The binder covers a surface made of loops and short helical stretches on an Arm DNA-binding domain-containing protein from Alistipes. Acidic and basic side chains are interspersed across this surface, with a few nonpolar ones among them. The binder is an antibody Fv with a heavy chain (HC) and a light chain (LC), each numbered sequentially rather than by an antibody scheme. Residues without an HC or LC prefix belong to the target. Every structure here is predicted, and every binding outcome is computed from those structures rather than measured.

Target sequence: MKRTTFSVVFFCKKTKLTKKGTAPIYARITTSGRSTEIYTQCRIEPEHWNQRLERCMLRDPVSTQINGILATYRTNILAAYG

Starting design: VH: EVKLHQSGAELVNPGASVKISCKAPGYTITSSAIEWVKQRPGHGLEWIGEIYARYDYINYNEKFKDKATFTADTSSNTAYMQLSSLTSDDSAVYYCAKSLLRYWGQGTTVTVSS VL: DIELTQSPSSMYASLGERVTITCKASQDVEDDLNWFQQKPGKSPKTLIYHTDQLKDGVPSRFSGSGSGQDYSLIISSLEFEDMGIYYCLQESKTPKTFGGGTKLELK

The two are predicted to dock like this:
């Protein structure tokens, strides 16, 4: 009877925006209606985050590295819950 | 609508340089990616390049790498583009923009006399 | 450099008509295609980013679609304020490049 729904969503938590103009990126993992949030240790300016694509849209080396880190988180989360 | 504020129109001689400023009230211009765009009749819009001062990143369109120089001044919260060795081909309206081209300045007209 | 070809270069349309403007890229731009409107004497105004994401404050009669090399801007019911020049822009490859523009005039 273990029909689990599973999702992972990365988001920029704008309620934690600081004076430096950045907000933290979290991964929200939802299984069977329960959610857990993991801080990815990445921060970006919310204006550069695309929530539908779940990535930073800038192409500088730091933003590229952030998107790589998020991709690694997704892979690891899927392996742990899959 | 929020707009970036650019310095005023320039009338200059061939061979001179000009420096265009770009700033925004209420925003930290040096913490945003700033892009510069050229517009003239017959040539449409041309992307000159971008600066992201937070990470010391500058990327020029190769066409403009010997023409344009970007700087940013944190103390004045102002981005700059300098155009050097001006010719008549440099006569244009120049825009700054931020947030992946979502907010634009009013434009700065540069006219190079003949 | 990626070349963007807009069609038509100019057109006339009546109020209430559905208007479609196309942008064809010389290579795949991976949905990194934006649309701008510019009125005489004014700076460009962003309408749509990343193919089909409407910028906040832009009327819902504007929409975008496409993939790969072929993209479209659609105005579902033309209004008087929609007259102007429309540009596409690709952000997929450096340098970013604009289309040549489409002038939209009232019939």
């Amino acid at each position: 009877m273990k029909r689990t729904t599973f999702s992972v969503v990365f988001f920029c938590k704008k309620t934690k925006l600081t004076k430096k103009g950045t907000a933290p990126i979290y991964a929200r993992i939802t299984t069977s209606g329960r959610s857990t949030e993991i801080y990815t240790q990445c921060r970006i300016e919310p204006e550069h985050w695309n929530q539908r694509l779940e990535r930073c849209m800038l192409r500088d080396p730091v933003s590229t590295q952030i998107n790589g880190i998020l991709a690694t988180y997704r892979t690891n989360i899927l392996a742990a819950y899959g | 609508e929020v707009k970036l504020h650019q310095s005023g129109a320039e009338l200059v001689n061939p061979g001179a340089s000009v420096k265009i400023s770009c700033k925004a009230p209420g925003y930290t211009i040096t913490s945003s990616a700033i892009e510069w765009v050229k517009q003239r009749p017959g040539h449409g819009l041309e992307w000159i390049g971008e600066i992201y001062a937070r990470y010391d990143y500058i990327n020029y369109n190769e066409k403009f790498k010997d023409k344009a120089t970007f700087t940013a001044d944190t103390s004045s919260n102002t981005a700059y583009m300098q155009l050097s060795s001006l010719t008549s081909d440099d006569s244009a309206v120049y825009y700054c923009a931020k947030s992946l081209l979502r907010y634009w300045g009013q434009g700065t007209t540069v006219t190079v006399s003949s | 450099d990626i070349e963007l070809t807009q069609s038509p270069s100019s057109m006339y349309a009546s109020l209430g008509e559905r208007v479609t403007i196309t942008c064809k890229a010389s290579q795949d731009v991976e949905d990194d295609l934006n649309w701008f409107q510019q009125k005489p004497g004014k700076s460009p105004k962003t309408l749509i980013y990343h193919t089909d994401q409407l910028k906040d404050g832009v009327p819902s009669r504007f929409s975008g679609s496409g993939s790969g090399q072929d993209y479209s801007l659609i105005i579902s019911s033309l209004e008087f304020e929609d007259m102007g020049i429309y540009y596409c822009l690709q952000e997929s490859k450096t340098p970013k490049t604009f289309g040549g523009g489409t002038k939209l005039e009232l019939k």

In the starting model, the heavy chain faces E45, E47 and H48 and continues along the stretch from M57 to V62. The light chain meets N50, R52, L53 and R59. This design is the first running best, and each trial is built on the running best and compared with it.

## Trial 1: LC Q53P

LC Q53P, in CDR-L2, gives a poorer predicted binder. The glutamine hydrogen-bonds to N50 and rests against R52, whereas proline keeps no steady contact with the target. Proline has no polar side-chain group and constrains the backbone, and either property could matter here. Nearby, LC H50 loses L53 and LC D32 loses its salt bridge to R59. New contacts, including a salt bridge from LC E30 to R55, apparently do not compensate, and the substitution is dropped.

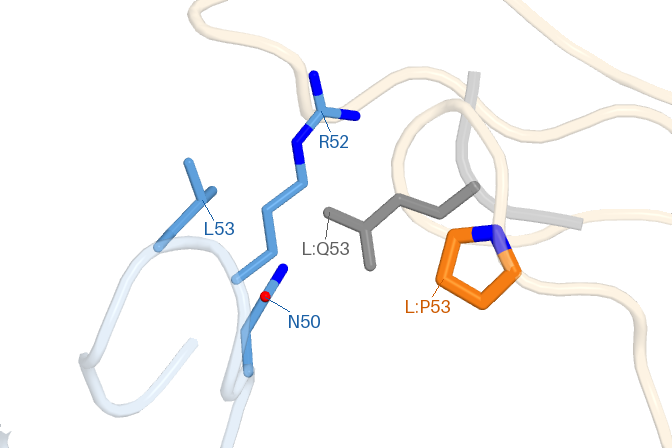
LC Q53P is shown beside N50, R52 and L53, with the old side chain in gray, the new one in orange and the target's residues in blue. In every panel, a dashed line is a polar contact in that particular model; the discussion ignores those that don't recur across predictions.

## Trial 2: HC Y57F and LC S92G

The pair HC Y57F and LC S92G ranks lower than the running best. HC Y57, in CDR-H2, lies against D60 and P61, while the backbone of LC S92, in CDR-L3, hydrogen-bonds to R59. Phenylalanine removes a hydroxyl, and glycine may loosen the loop that presents that backbone. The variant cannot be placed reliably on the target, however, so there are no new contacts to test either idea. Neither substitution is kept.

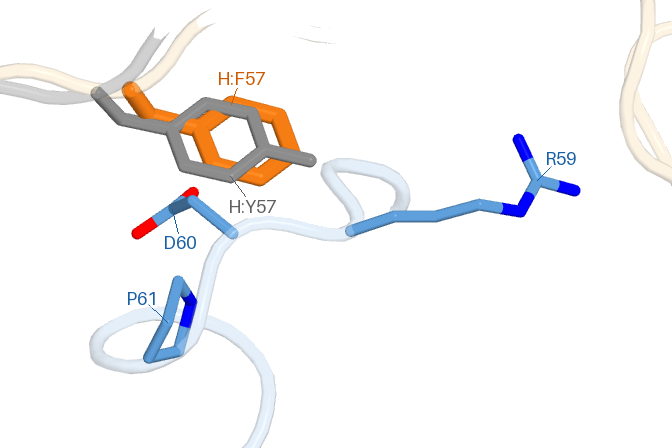
HC Y57F is shown with target residues R59, D60 and P61.

## Trial 3: HC S32T

HC S32T, in CDR-H1, leaves the prediction essentially unchanged. Serine hydrogen-bonds to E47, and threonine does the same. The shared hydroxyl seems to be what counts, with the added methyl group making little difference in this pose. The running best retains serine.

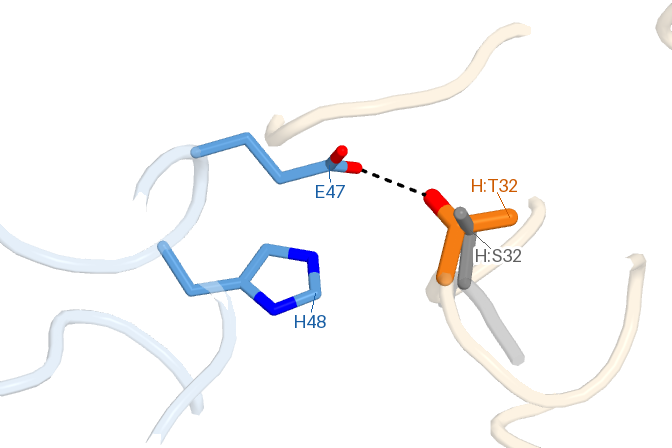
HC S32T is shown with target residues E47 and H48.

## Trial 4: LC D32Y and LC Y49A

Together, LC D32Y and LC Y49A are computed to be unfavorable. LC D32, in CDR-L1, forms a salt bridge with R59 that a neutral tyrosine cannot reproduce. LC Y49 is a framework residue that only grazes N50, although its ring could also support the neighboring loops. The prediction offers no dependable arrangement for this complex, which leaves the cause open, and both substitutions are discarded.

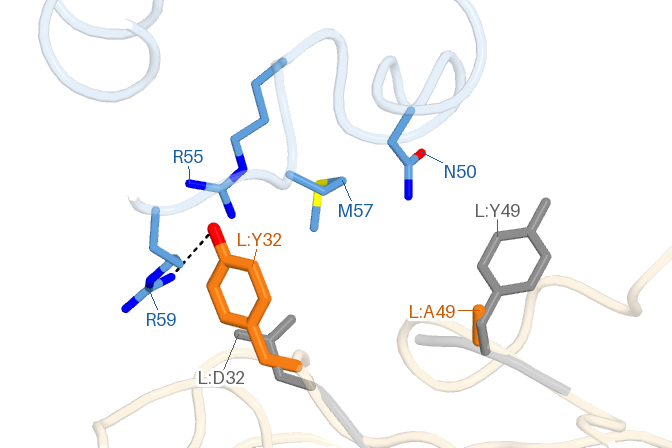
LC D32Y and LC Y49A are shown with target residues N50, R55, M57 and R59.

## Trial 5: HC Y52R and HC L100F

With HC Y52R and HC L100F, the design comes out far behind in the prediction. Both original residues are central to the interface. HC Y52, in CDR-H2, hydrogen-bonds to E45 and fits against E45, H48, L58 and D60. HC L100, in CDR-H3, makes nonpolar contact with M57 and L58.

Arginine might seem suited to the nearby acids, but it gives up the aromatic ring, while phenylalanine is bulkier and more rigid than leucine. Disrupted packing around L58 is a reasonable guess, though the variant's position on the target is too uncertain to confirm it. The running best stands.

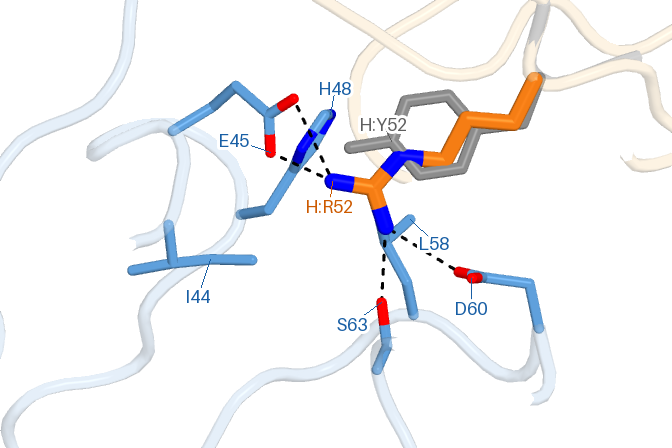
HC Y52R is shown with target residues including E45, H48, L58 and D60.

## Trial 6: HC S31R and HC Y55S

With HC S31R and HC Y55S, the design comes out ahead in the prediction. In CDR-H1, HC S31 only brushes K20 and E45, but the longer arginine lies along K20 and hydrogen-bonds to its backbone. An arginine can approach a lysine in this way because the backbone carbonyl accepts hydrogen bonds whatever the side chain's charge. In CDR-H2, HC Y55 rests on V62, whereas the small serine sits against D60 and hydrogen-bonds to it.

The whole pose also shifts. HC S32 changes its hydrogen-bond partner from E47 to H48, and HC A33 loses L58. HC Y52 gives up its hydrogen bond to E45 and now lies against R59, bonding to its backbone. The gain could come from either substitution or from the new seating they produce together. Both enter the running best.

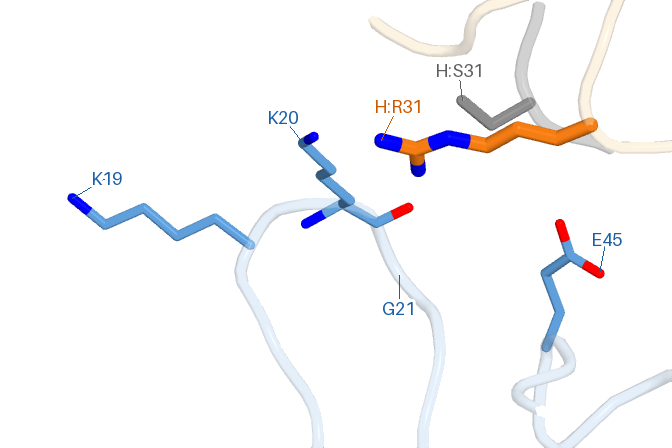
HC S31R is shown with target residues K19, K20, G21 and E45.

## Trial 7: HC Y57D

HC Y57D is predicted to be harmful. Tyrosine covers both D60 and P61, while aspartate touches only P61, and HC S55 also loses its packing against D60. A broad ring suits the flat, nonpolar face of a proline. Aspartate offers less surface and brings a negative charge near D60, and both probably contribute. Tyrosine stays.

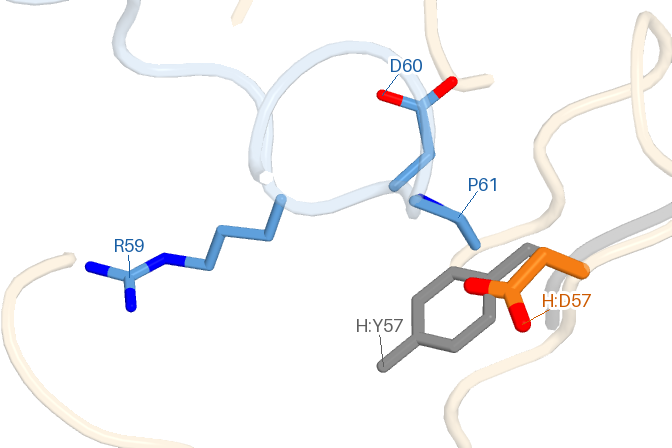
HC Y57D is shown with target residues R59, D60 and P61.

## Trial 8: HC R31W and LC T94V

Combining HC R31W with LC T94V yields a poorer predicted binder. Tryptophan settles against T22 and E45, abandoning the arginine's packing and backbone hydrogen bond at K20. In CDR-L3, valine loses the faint contact that LC T94 has with R59.

HC K98 gains a salt bridge to E45, but the hydrogen bond from HC S32 to H48 disappears, as does packing by HC S99 on E47 and by LC D31 on R52. Weakened anchoring of CDR-H1 is a plausible explanation, though the valine may share responsibility. The pair is set aside.

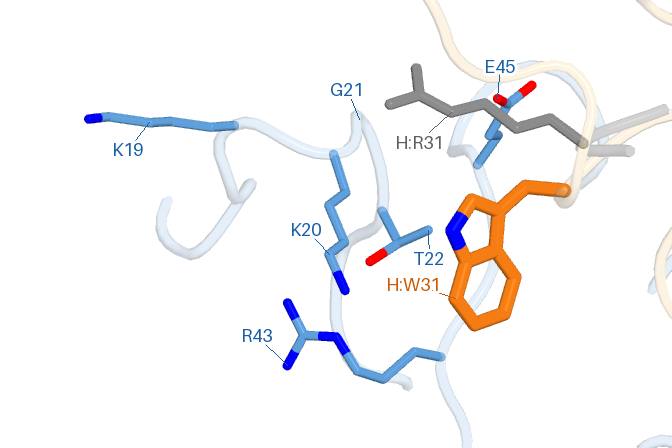
HC R31W is shown with target residues including K19, K20, T22 and E45.

## Trial 9: HC R54K and HC L100V

The design carrying HC R54K and HC L100V ranks far lower. HC R54, in CDR-H2, forms a salt bridge with D60, leans on V62 and hydrogen-bonds to S63. Lysine replaces all this with a salt bridge to E45. HC L100 fits against H48, M57 and L58, which the shorter valine hardly reaches.

HC Y52 also loses its packing against R59, while LC D32 gains a salt bridge to R55. Both substitutions look conservative, yet each strips away contacts that seem to depend on side-chain shape. Their separate costs are unknown here, and neither is carried forward.

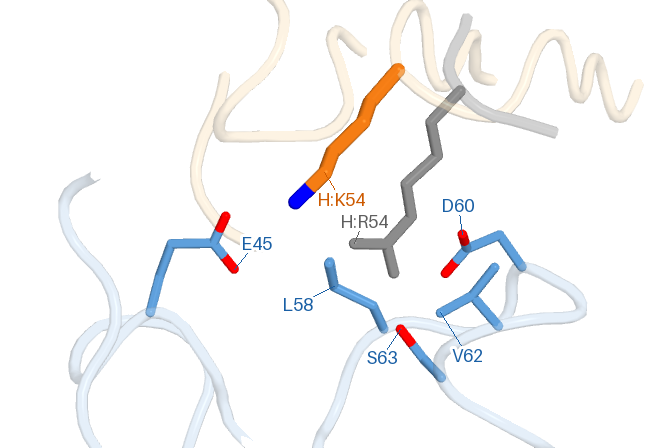
HC R54K is shown with target residues E45, L58, D60, V62 and S63.

## Trial 10: LC D31F

LC D31F, in CDR-L1, makes a better predicted binder. Aspartate both touches R52 and forms a salt bridge with it, while phenylalanine keeps only the packing. An aromatic ring can lie favorably against arginine, and an exposed salt bridge is often worth little because water competes for both charges. That trade may explain the result, although the contacts alone do not establish it. LC F31 joins the running best.

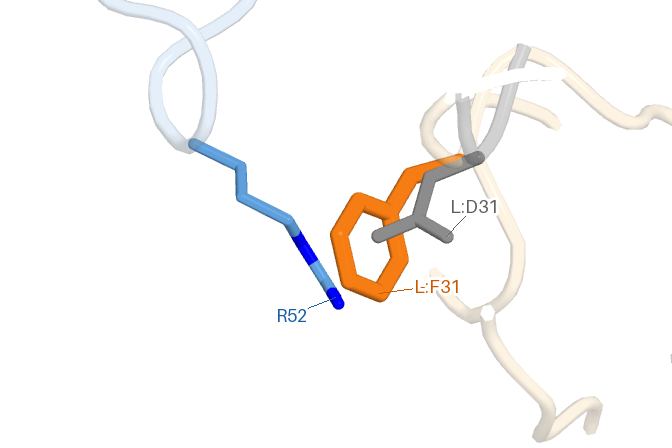
LC D31F is shown with target residue R52.

## Trial 11: HC S32T and LC T94L

HC S32T and LC T94L together are computed to be favorable. Threonine preserves the serine's hydrogen bond to H48, and leucine, like the threonine it replaces, lies against R59. Since the partners are unchanged, the contacts do not explain the gain, though leucine may cover the arginine's hydrocarbon stem more fully.

HC S32T made no clear difference in trial 3, but it then bonded to E47 in another pose, so that result cannot assign the credit to leucine. Both substitutions are carried forward.

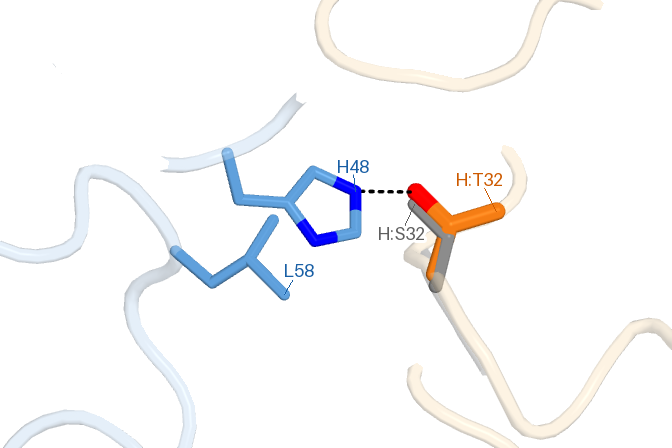
HC S32T is shown with target residues H48 and L58.

## Trial 12: HC S55E and HC Y57W

The prediction puts the combination of HC S55E and HC Y57W far behind. Glutamate touches D60 and V62 and hydrogen-bonds to the V62 backbone, but it replaces the serine's hydrogen bond to D60 with a close approach of like charges. Tryptophan keeps the tyrosine's contacts with D60 and P61 and loses the one with R59.

Further away, HC Y27 loses a hydrogen bond to E47, HC R31 one to the K19 backbone, and HC R54 its salt bridge to E45. Repulsion at D60 is a likely contributor, but the larger ring may also unsettle the loop. The running best is unchanged.

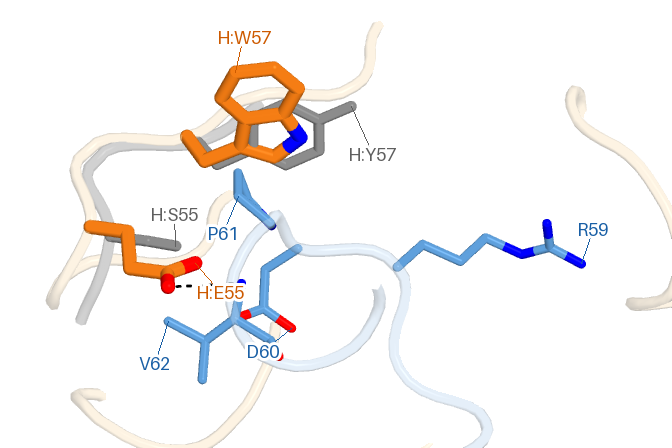
HC S55E and HC Y57W are shown with target residues R59, D60, P61 and V62.

## Trial 13: HC T32Y

On its own, HC T32Y ranks lower. Threonine hydrogen-bonds to H48, whereas tyrosine only skims it. The links from HC Y27 to E47, HC R31 to K19 and HC R54 to E45 are lost as well. Serine, threonine and tyrosine all carry a hydroxyl, but only the first two hold it close to the backbone, which appears to be the reach this site needs. Threonine remains.

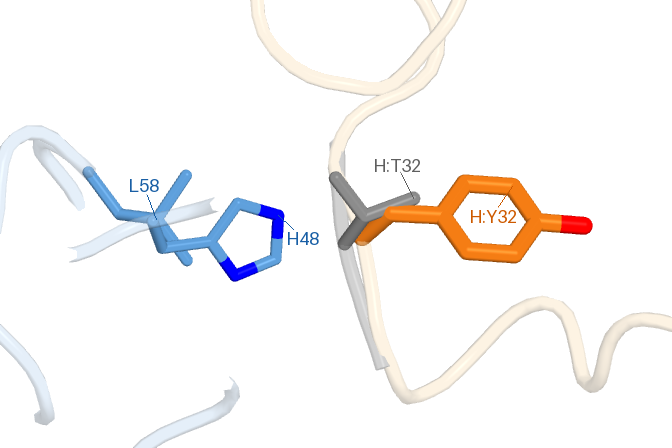
HC T32Y is shown with target residues H48 and L58.

## Trial 14: HC R54I and LC D52E

HC R54I paired with LC D52E is predicted to be harmful. In the running best, HC R54 bridges E45 and D60 while contacting V62 and S63, and isoleucine holds on to none of them. In CDR-L2, glutamate preserves the salt bridge that LC D52 makes with R52.

HC R31 takes over the polar contacts with E45, D60 and S63, at the price of its hydrogen bonds to the K19 and K20 backbone. HC Y27 also loses E47. This suggests that the acidic site draws in an arginine and that one arginine cannot do both jobs, although the light-chain change is not tested separately. Both substitutions are dropped.

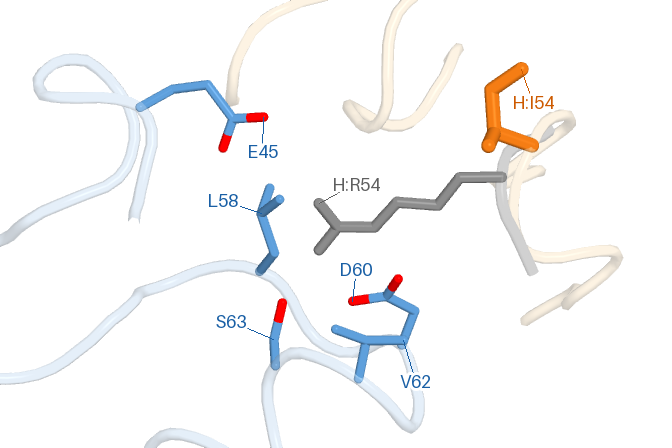
HC R54I is shown with target residues E45, L58, D60, V62 and S63.

## Trial 15: HC E50D and HC N59M

HC E50D and HC N59M, both in CDR-H2, are predicted to be harmless, with no clear benefit. Each original residue lies at the fringe of R59. The shorter aspartate withdraws from it, while methionine settles against it and HC Y57 loses its own contact there. One packing partner seems simply to replace another, and the pair is not adopted.

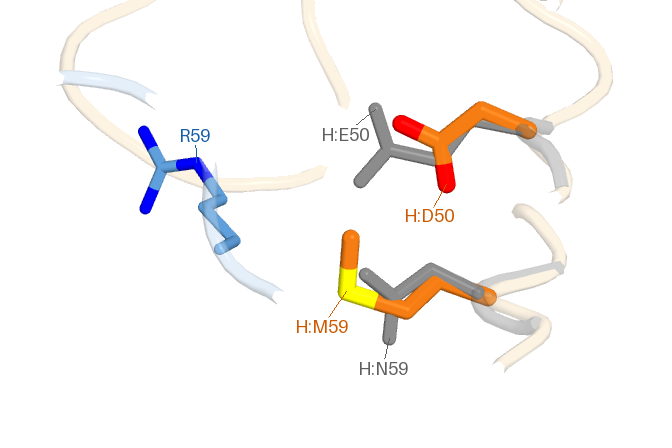
HC E50D and HC N59M are shown with target residue R59.

## Trial 16: HC R54K

HC R54K alone is computed to be unfavorable. The arginine's contacts with E45, D60, V62 and S63 all vanish, and lysine finds no stable partner. HC S55 also loses its hydrogen bond and packing at D60. Positive charge appears insufficient here: arginine's flat guanidinium group can donate hydrogen bonds across a wider span than lysine's compact amino group. This reading also fits the lysine in trial 9 and the isoleucine in trial 14. Arginine stays.

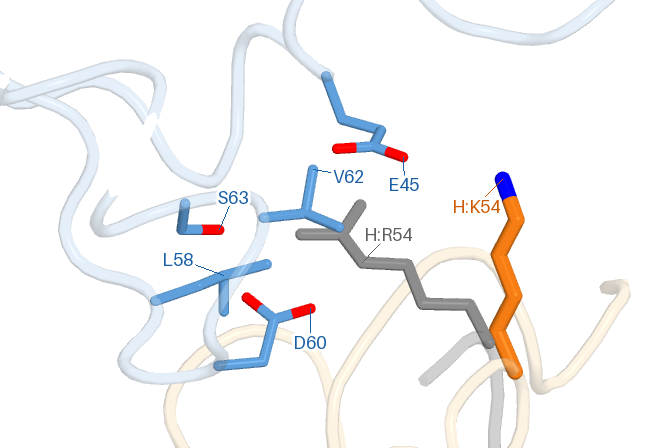
HC R54K is shown with target residues E45, L58, D60, V62 and S63.

## The final design

The best design overall is the one from trial 11, carrying HC S31R, HC S32T, HC Y55S, LC D31F and LC T94L. It is a far better predicted binder than the starting design, and its interface is modelled with confidence.

Final design: VH: EVKLHQSGAELVNPGASVKISCKAPGYTITRTAIEWVKQRPGHGLEWIGEIYARSDYINYNEKFKDKATFTADTSSNTAYMQLSSLTSDDSAVYYCAKSLLRYWGQGTTVTVSS VL: DIELTQSPSSMYASLGERVTITCKASQDVEFDLNWFQQKPGKSPKTLIYHTDQLKDGVPSRFSGSGSGQDYSLIISSLEFEDMGIYYCLQESKLPKTFGGGTKLELK

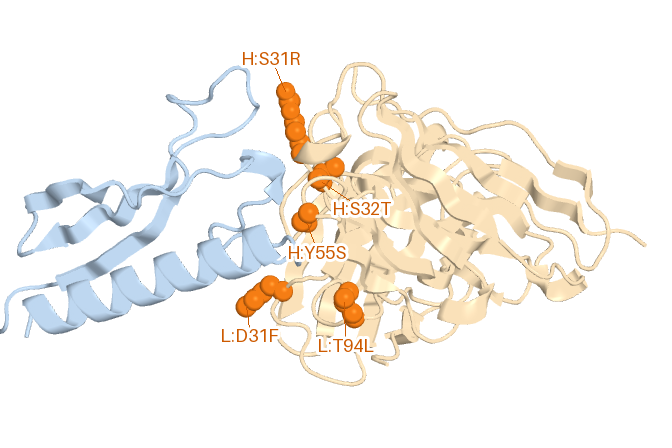
The whole final complex is shown with the target in pale blue, the binder in pale orange and the side chains that differ from the start as orange spheres.

## What this target wants from a binder

The predictions favor hydrogen-bond donors around the target's acids. The clearest case is arginine at HC 54, spanning E45 and D60 and reaching S63. Small hydroxyl side chains suit HC 55, beside D60, and HC 32, beside H48. A long donor at HC 31 reaches the K19 and K20 backbone, while HC Y27, HC S99 and HC R102 hold E47.

Along M57 to P61, the models favor well-fitted packing from HC Y52, HC Y57 and HC L100, though the evidence at HC 52 and HC 100 comes only from paired substitutions. R59 is a hub, flanked by both tyrosines and LC L94 and hydrogen-bonded by the backbone of LC E91 and LC S92. At R52, the predictions prefer an aromatic ring at LC 31 alongside the salt bridge from LC D52, and LC E30 pairs with R55.

The computed results argue against acidic side chains next to D60, a bulky ring at HC 32, proline at LC 53, and replacing HC R54, even with lysine. Across this surface, they favor matching reach and shape as well as charge.